# Antibody substitutions against a bacterial mRNA interferase

Target, a bacterial mRNA interferase: MNKPNRNPGQSPSPKRGEIYWVNLDPTVGSEIRKTRPCVVVSLTVINERRRTIVVVPLSSAGTPRPPLVIAIPSAGPGRTARIDQIRSVDKARLAKPHGMLDHADLNTVEHALRTVLGL

Starting antibody Fv, numbered sequentially along each chain: VH: EVQLVQSGAEVKKPGESLKISCKGSGYTSTKIIIGWVRQMPGKGLEWMGDIYVQRGTTTYSEKFKVQVTISADKSISTAYLQWSSLKASDTAMYYCARLYNRKYGPSTEYFEYWGQGTLVTVSS VL: DIVMTQTPLSLSVTPGQPASISCRSSQSVYDSDEYTYFHWYLQKPGQSPQLLIYKISNRASGVPDRFSGSGSGTDFTLKISRVEAEDVGVYYCSQLRGTLFTFGQGTKVEIK

Modelled complex:
Amino acid sequence: MNKPNRNPGQSPSPKRGEIYWVNLDPTVGSEIRKTRPCVVVSLTVINERRRTIVVVPLSSAGTPRPPLVIAIPSAGPGRTARIDQIRSVDKARLAKPHGMLDHADLNTVEHALRTVLGL
Amino acid sequence: EVQLVQSGAEVKKPGESLKISCKGSGYTSTKIIIGWVRQMPGKGLEWMGDIYVQRGTTTYSEKFKVQVTISADKSISTAYLQWSSLKASDTAMYYCARLYNRKYGPSTEYFEYWGQGTLVTVSS
Amino acid sequence: DIVMTQTPLSLSVTPGQPASISCRSSQSVYDSDEYTYFHWYLQKPGQSPQLLIYKISNRASGVPDRFSGSGSGTDFTLKISRVEAEDVGVYYCSQLRGTLFTFGQGTKVEIK
């Protein structure tokens, strides 16, 4: 799998809206698992100060069912964000980057999160 | 324009070490991934691994993870592939390639730009 | 572990005739437990590989419209509607799954 980070010096923290491959295992039950792209939704300033960040996993399959499963149009057909699978992860779980969510898609994810979380 | 220029051909003996390079130009961002692909004589392409230059985070094919070391120097936009002890079976063409990276939206993980290749010959 | 199986491994085509290359993945690209991408590359004689088709059916920049990709699940096809001399080379299907890349064994296309 991935080797540990070989450049232990200064590394910038993940920013809100960035997408990384994240190892979500181990998991229990219906938790989304394996290594997959996840969008960072925690604020950049918080990410800089903590070892954990908050992410929303993406899926390459599935039918959108707002607000729990939403389409990510910039990623193409069948690509969705799994809002109900929002989770805190240690930065060590992050593997290589997978781009950055555009502003429209990030706004859609934010809206769905407020709905799912009752905010 | 993006270019990847690899170090020159190498002729080595079994047991010797080797470090080959892939220097990028036409971009300044370190938020890029450089992969290494092997092609043995007359054979197909094999992904060996890649590195996210900004953080030095590596991903290896299971086949290659104990055989080679992938590293990078982000200050000079250069990725490296290194063997501590070459074998005759390491004789191959080695390509570096940069994964597609766009400013916004999820990036598709495919090799967009390729180096010219480095031929490594290991003979007794 | 993903295995990408291409058929045929070698193809000899009369100029102007169509060609079709199949690639089968040992696991579906639409598995809800996996996140994957599927692509095609071309390596012309004496050259580095180059991207041909990304995300199943999208042509890379500069790729003529005689090239088309299709497929779903485990079965994918690259078609060349009219083979030209510059199309000779080895075609590779490829999958990215869980941060890992896999290439098919390649299909050599030659002109008769």

All structures and binding effects described here come from computation, not measurement.

## Light-chain T99→I

Q: How is the thermodynamic favourability of binding affected by light-chain T99→I?

A: It is predicted to fall sharply. In the parent, the best design so far, this CDR-L3 threonine rests against target W21 and K96, and its backbone hydrogen-bonds to K96. The mutant cannot be placed reliably on the target, so its contacts offer no explanation. The starting design remains the parent.

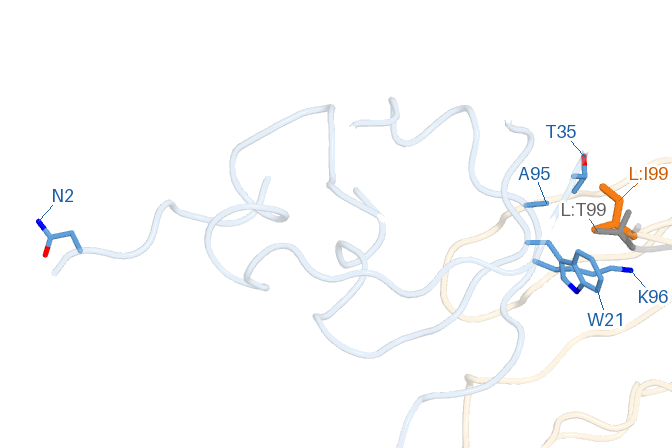
Light-chain T99→I, with the old side chain gray, the new one orange, and target residues including W21 and K96 blue. Only one of the repeated predictions is pictured each time, with dashes for its possible hydrogen bonds; only those that persist from model to model count as bonds in the text.

## Heavy-chain T57→S and E109→Y, light-chain Y35→W

Q: What are heavy-chain T57→S and E109→Y, with light-chain Y35→W, likely to do to binding?

A: They are predicted to enhance it. In CDR-H2, S57 keeps the contact with target A95 and adds a hydrogen bond to the L94 backbone. In CDR-H3, Y109 preserves glutamate's hydrogen bonds to target W21 and H98, while also reaching K96 and bonding to the P97 backbone. In CDR-L1, W35 covers the same target patch as tyrosine (W21, P37, L58, S59, S60 and R79) and extends to H98.

Nearby, heavy-chain K103 replaces G105 as the backbone partner of target M100. The larger aromatic surfaces may fill the interface better, but this mutant cannot apportion credit. All three substitutions carry forward.

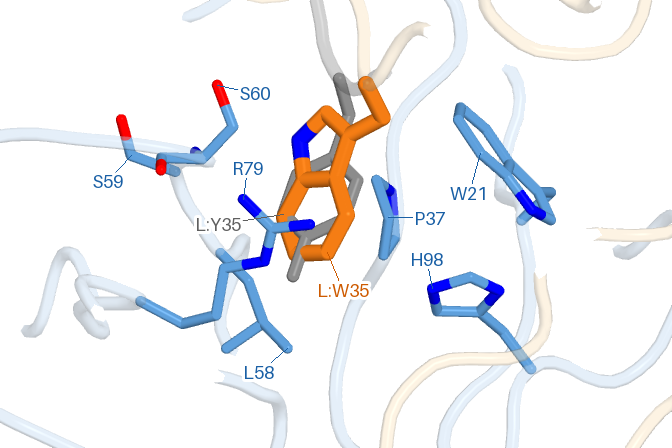
Light-chain Y35→W with target W21, P37, L58, R79 and H98.

## Light-chain G98→Y

Q: Can you tell me whether light-chain G98→Y improves or worsens binding?

A: It worsens predicted binding. The CDR-L3 glycine only grazes target W21. Tyrosine lies against that ring, but light-chain Y37 loses a hydrogen bond to target R79. The added bulk may unsettle neighbouring residues, and the parent keeps glycine.

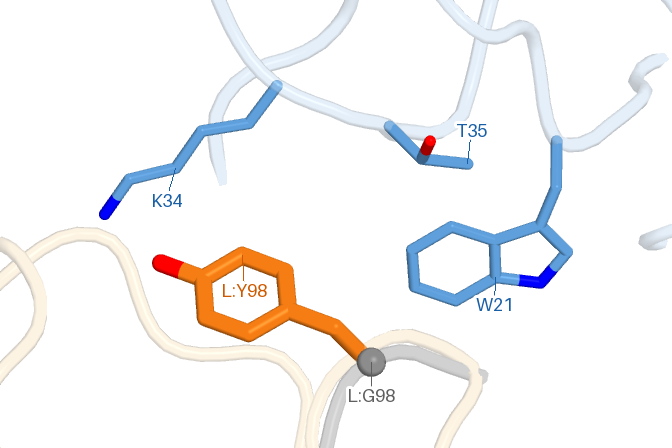
Light-chain G98→Y with target W21, K34 and T35.

## Light-chain T99→R

Q: How does light-chain T99→R affect the favourability of binding?

A: It goes down in the prediction. Arginine retains threonine's contacts with target W21 and K96 and adds T35. Heavy-chain contacts shift too: some form, but Y104 leaves target L101 and D102, and G105 loses its backbone bond to target S74. A long, positive side chain may sit poorly beside the target's K96. Threonine stays.

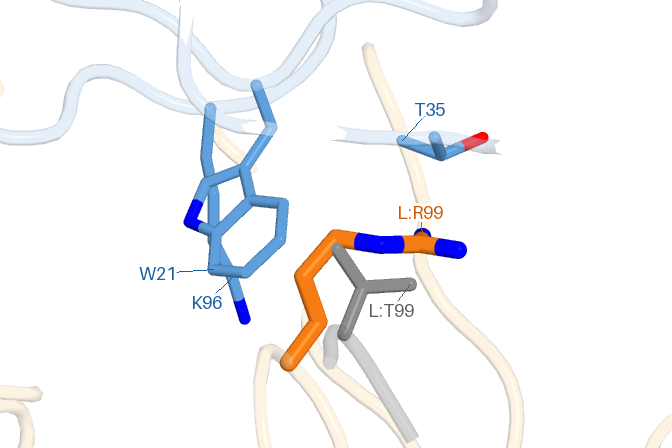
Light-chain T99→R with target W21, T35 and K96.

## Heavy-chain E112→D

Q: What's heavy-chain E112→D likely to do to binding?

A: It is expected to enhance it. This shortens a CDR-H3 side chain while keeping its charge, and neither version touches the target consistently. Heavy-chain Y109 loses packing against target W21, and light-chain Y37 loses its bond to target R79, so the contacts do not explain the gain. D112 joins the parent.

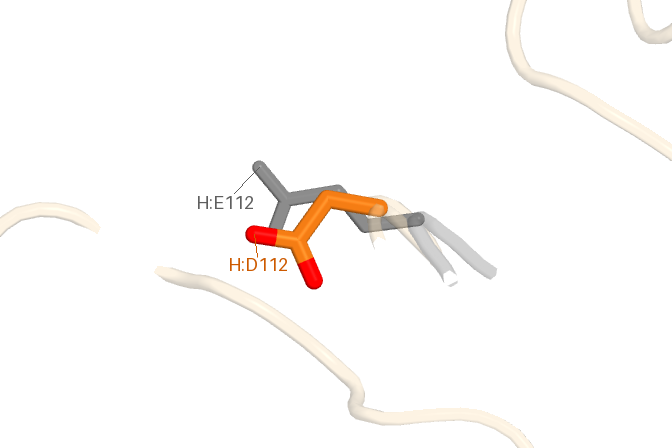
Heavy-chain E112→D, with no target residue near enough to draw.

## Heavy-chain Y52→F

Q: Does heavy-chain Y52→F improve or worsen binding to the target?

A: It improves modelled binding. Both CDR-H2 rings sit against target Y20 and P97, suggesting that this largely nonpolar patch has no need of the hydroxyl. Elsewhere, target H98 swaps its hydrogen-bond partner from heavy-chain Y109 to light-chain Y37, and light-chain D33 loses a bond to target S59. F52 carries forward.

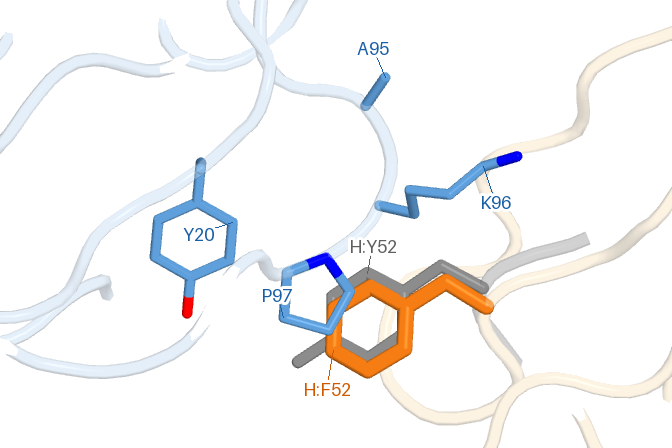
Heavy-chain Y52→F with target Y20, A95, K96 and P97.

## Heavy-chain D50→W

Q: How is the favourability of binding affected by heavy-chain D50→W?

A: It is computed to go down. The CDR-H2 aspartate forms a salt bridge with target K96. Tryptophan touches that lysine but cannot balance its charge, which probably accounts for the decline. Light-chain T99 also loses its backbone bond to the same lysine. The parent is unchanged.

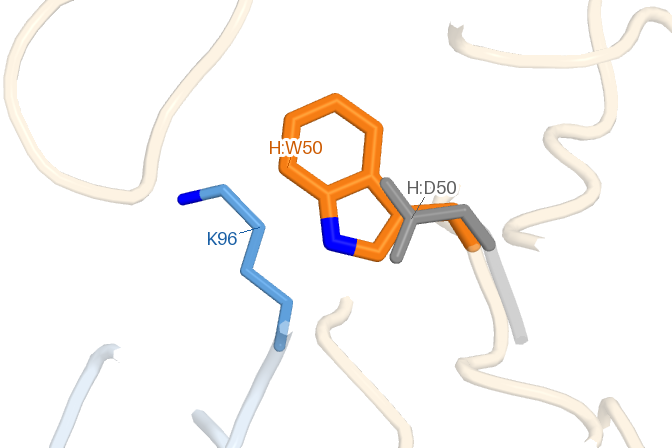
Heavy-chain D50→W with target K96.

## Heavy-chain R55→L

Q: What's heavy-chain R55→L likely to do to binding?

A: It is predicted to diminish it. This CDR-H2 arginine lies along target S11 and hydrogen-bonds to the P12 backbone. Leucine's side chain cannot donate that bond and meets target L94 instead, while heavy-chain K74 loses its bond to target Q10. A looser hold on the target's N-terminal stretch is a plausible cause. Arginine stays.

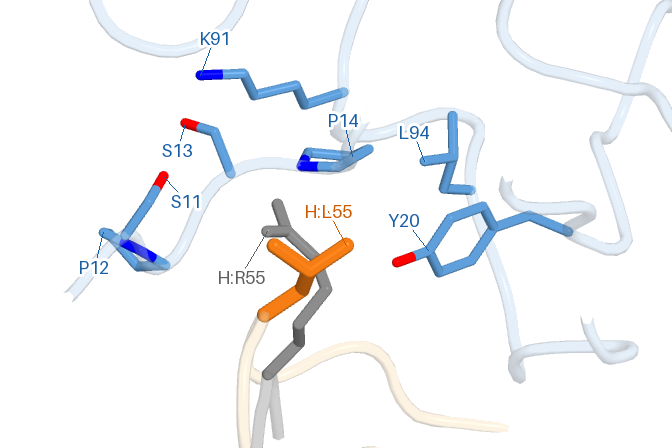
Heavy-chain R55→L with target S11, P12 and L94.

## Heavy-chain D50→W, L99→E and P106→G

Q: Can you tell me whether heavy-chain D50→W, L99→E and P106→G together improve or worsen binding?

A: They greatly worsen predicted binding. W50 gives up the salt bridge to target K96, although E99 in CDR-H3 forms one where leucine hardly made contact. Further along that loop, P106 rests on target G76, whereas glycine only brushes target P97. Heavy-chain K103 also loses its backbone bond to target M100. Removing proline may loosen the loop, but its share of the loss is not isolated. None is kept.

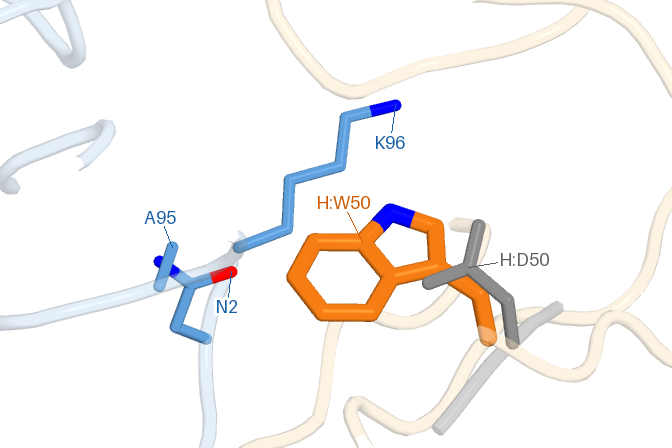
Heavy-chain D50→W with target N2, A95 and K96.

## Light-chain D33→Y

Q: What happens to the favourability of binding with light-chain D33→Y?

A: It is essentially unaffected in the prediction. The CDR-L1 aspartate makes a salt bridge with target R36, and tyrosine leans against that arginine instead. The new packing may offset the lost charge pair. The parent keeps aspartate.

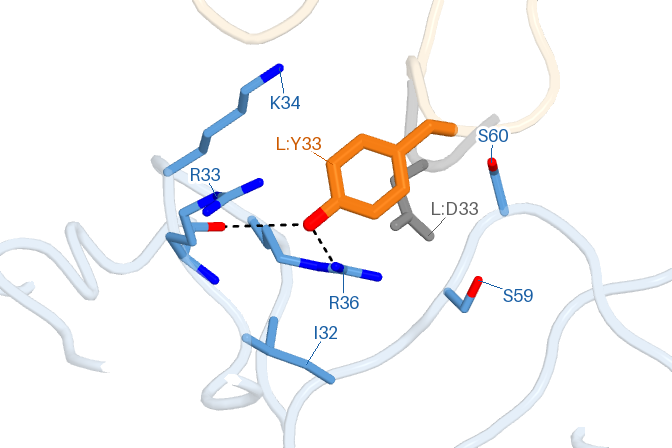
Light-chain D33→Y with target R33, K34 and R36.

## Heavy-chain Y109→E

Q: What's heavy-chain Y109→E likely to do to binding?

A: It is expected to diminish it greatly. Tyrosine hydrogen-bonds to target W21 and the P97 backbone while resting against H98. Restoring the original glutamate leaves only a hydrogen bond to H98. This reversal isolates one of the earlier combined substitutions and suggests that the ring's reach and packing matter. Tyrosine stays.

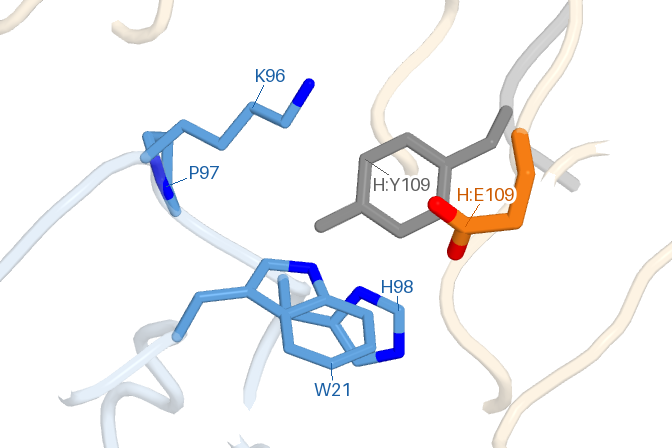
Heavy-chain Y109→E with target W21, K96, P97 and H98.

## Heavy-chain K31→Y, light-chain Y37→F and T99→I

Q: Does heavy-chain K31→Y, combined with light-chain Y37→F and T99→I, improve or worsen binding?

A: The combination worsens computed binding. In CDR-H1, Y31 turns the salt bridge with target E18 into a hydrogen bond. In CDR-L1, F37 lacks the hydroxyl that bonded to target H98 and makes no lasting contact. Light-chain I99 keeps the contact with target W21 and the backbone bond to K96, and adds T35. The weakened polar contacts may contribute, but no single substitution can be blamed. The parent stands.

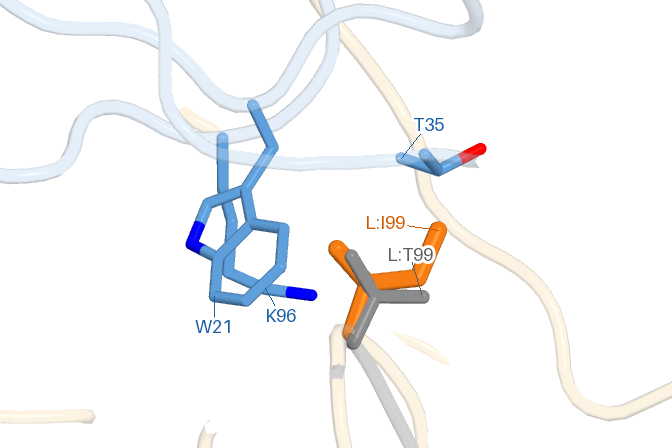
Light-chain T99→I with target W21, T35 and K96.

## Heavy-chain Y109→H, light-chain D33→E and E34→H

Q: How do heavy-chain Y109→H and light-chain D33→E and E34→H affect the favourability of binding?

A: It is predicted to go down. Heavy-chain H109 touches target W21, K96 and H98 and still bonds to the P97 backbone, but the hydrogen bond to W21 is gone. In CDR-L1, E33 and H34 stay in contact yet lose the salt bridges to target R36 and K34, respectively. Heavy-chain K103 and Y104 also lose contacts with target M100. These effects cannot be separated, and the parent is retained.

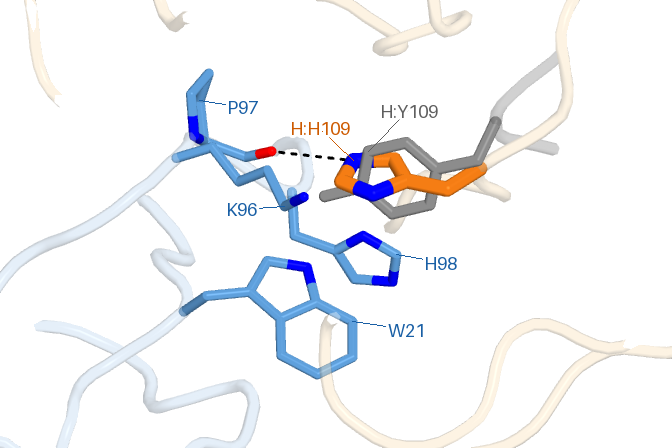
Heavy-chain Y109→H with target W21, K96, P97 and H98.

## Heavy-chain S107→N

Q: What's heavy-chain S107→N likely to do to binding?

A: Little or nothing, by prediction. The CDR-H3 serine hydrogen-bonds to target H98, whereas asparagine only skims H98 and G99. Heavy-chain G105 loses its backbone bond to target S74 as well, so both bonds appear dispensable here. Serine stays.

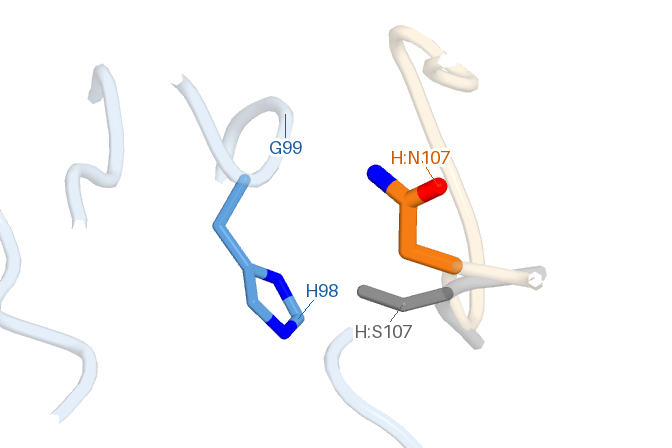
Heavy-chain S107→N with target H98 and G99.

## Light-chain E34→L

Q: Can you tell me whether light-chain E34→L improves or worsens binding?

A: Neither; the modelled effect looks neutral. Glutamate forms a salt bridge with target K34 and a backbone hydrogen bond to S60, while leucine makes only glancing contact with S60. The charge pair may gain little over interacting with water. The parent keeps glutamate.

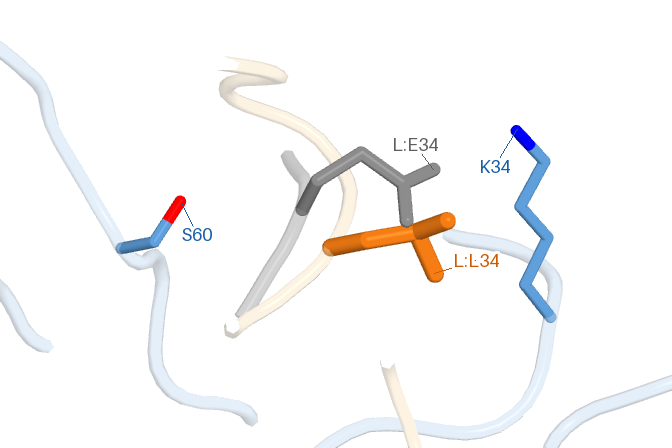
Light-chain E34→L with target K34 and S60.

## Heavy-chain R55→K

Q: How is the thermodynamic favourability of binding affected by heavy-chain R55→K?

A: It is computed to go down. Lysine keeps the charge but leaves target S11 and P12 to bond with the K91 backbone. Since leucine loses the same contacts, arginine's reach and hydrogen-bond geometry seem to matter more than charge alone. Arginine stays.

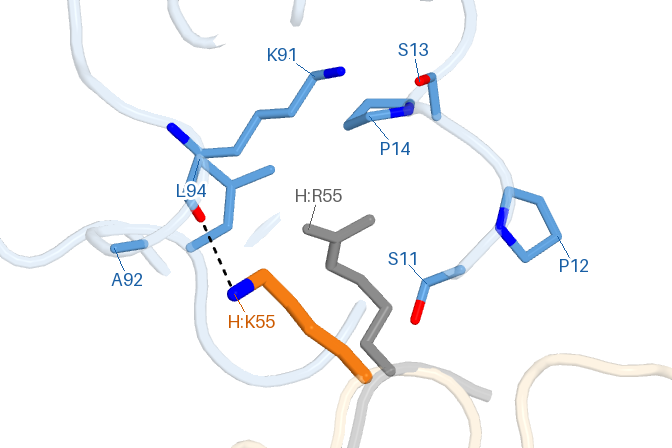
Heavy-chain R55→K with target S11, P12 and K91.

## The final design

The best design carries heavy-chain Y52→F, T57→S, E109→Y and E112→D, plus light-chain Y35→W. It is predicted to bind far better than the start, with moderate confidence in the modelled interface.

Final sequence: VH: EVQLVQSGAEVKKPGESLKISCKGSGYTSTKIIIGWVRQMPGKGLEWMGDIFVQRGSTTYSEKFKVQVTISADKSISTAYLQWSSLKASDTAMYYCARLYNRKYGPSTYYFDYWGQGTLVTVSS VL: DIVMTQTPLSLSVTPGQPASISCRSSQSVYDSDEWTYFHWYLQKPGQSPQLLIYKISNRASGVPDRFSGSGSGTDFTLKISRVEAEDVGVYYCSQLRGTLFTFGQGTKVEIK

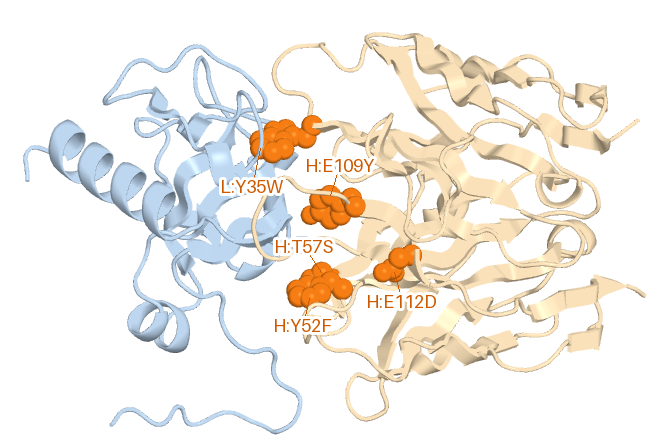
The final complex, with the target pale blue, the binder pale orange and side chains that differ from the start as orange spheres.

## What this target wants from a binder

The predictions favour aromatic side chains around target W21 and K96 to H98. The clearest case is heavy-chain Y109, which combines packing with hydrogen bonds. Heavy-chain F52 supplies a plain ring against target Y20 and P97. Light-chain W35 covers a broad patch, although its benefit, like that of heavy-chain S57, is never isolated.

Among polar residues, the predictions favour heavy-chain D50 opposite target K96, and heavy-chain R55 beside target S11 and P12. They also prefer heavy-chain D112, for reasons the contacts do not reveal. Light-chain D33 and E34 and heavy-chain S107 each tolerate the one replacement tried alone.

In CDR-L3, the predictions favour keeping G98 and T99, avoiding tyrosine at the first and isoleucine or arginine at the second. They also argue against returning heavy-chain 109 to glutamate, shortening heavy-chain R55, or trading the charge of heavy-chain D50 for bulk.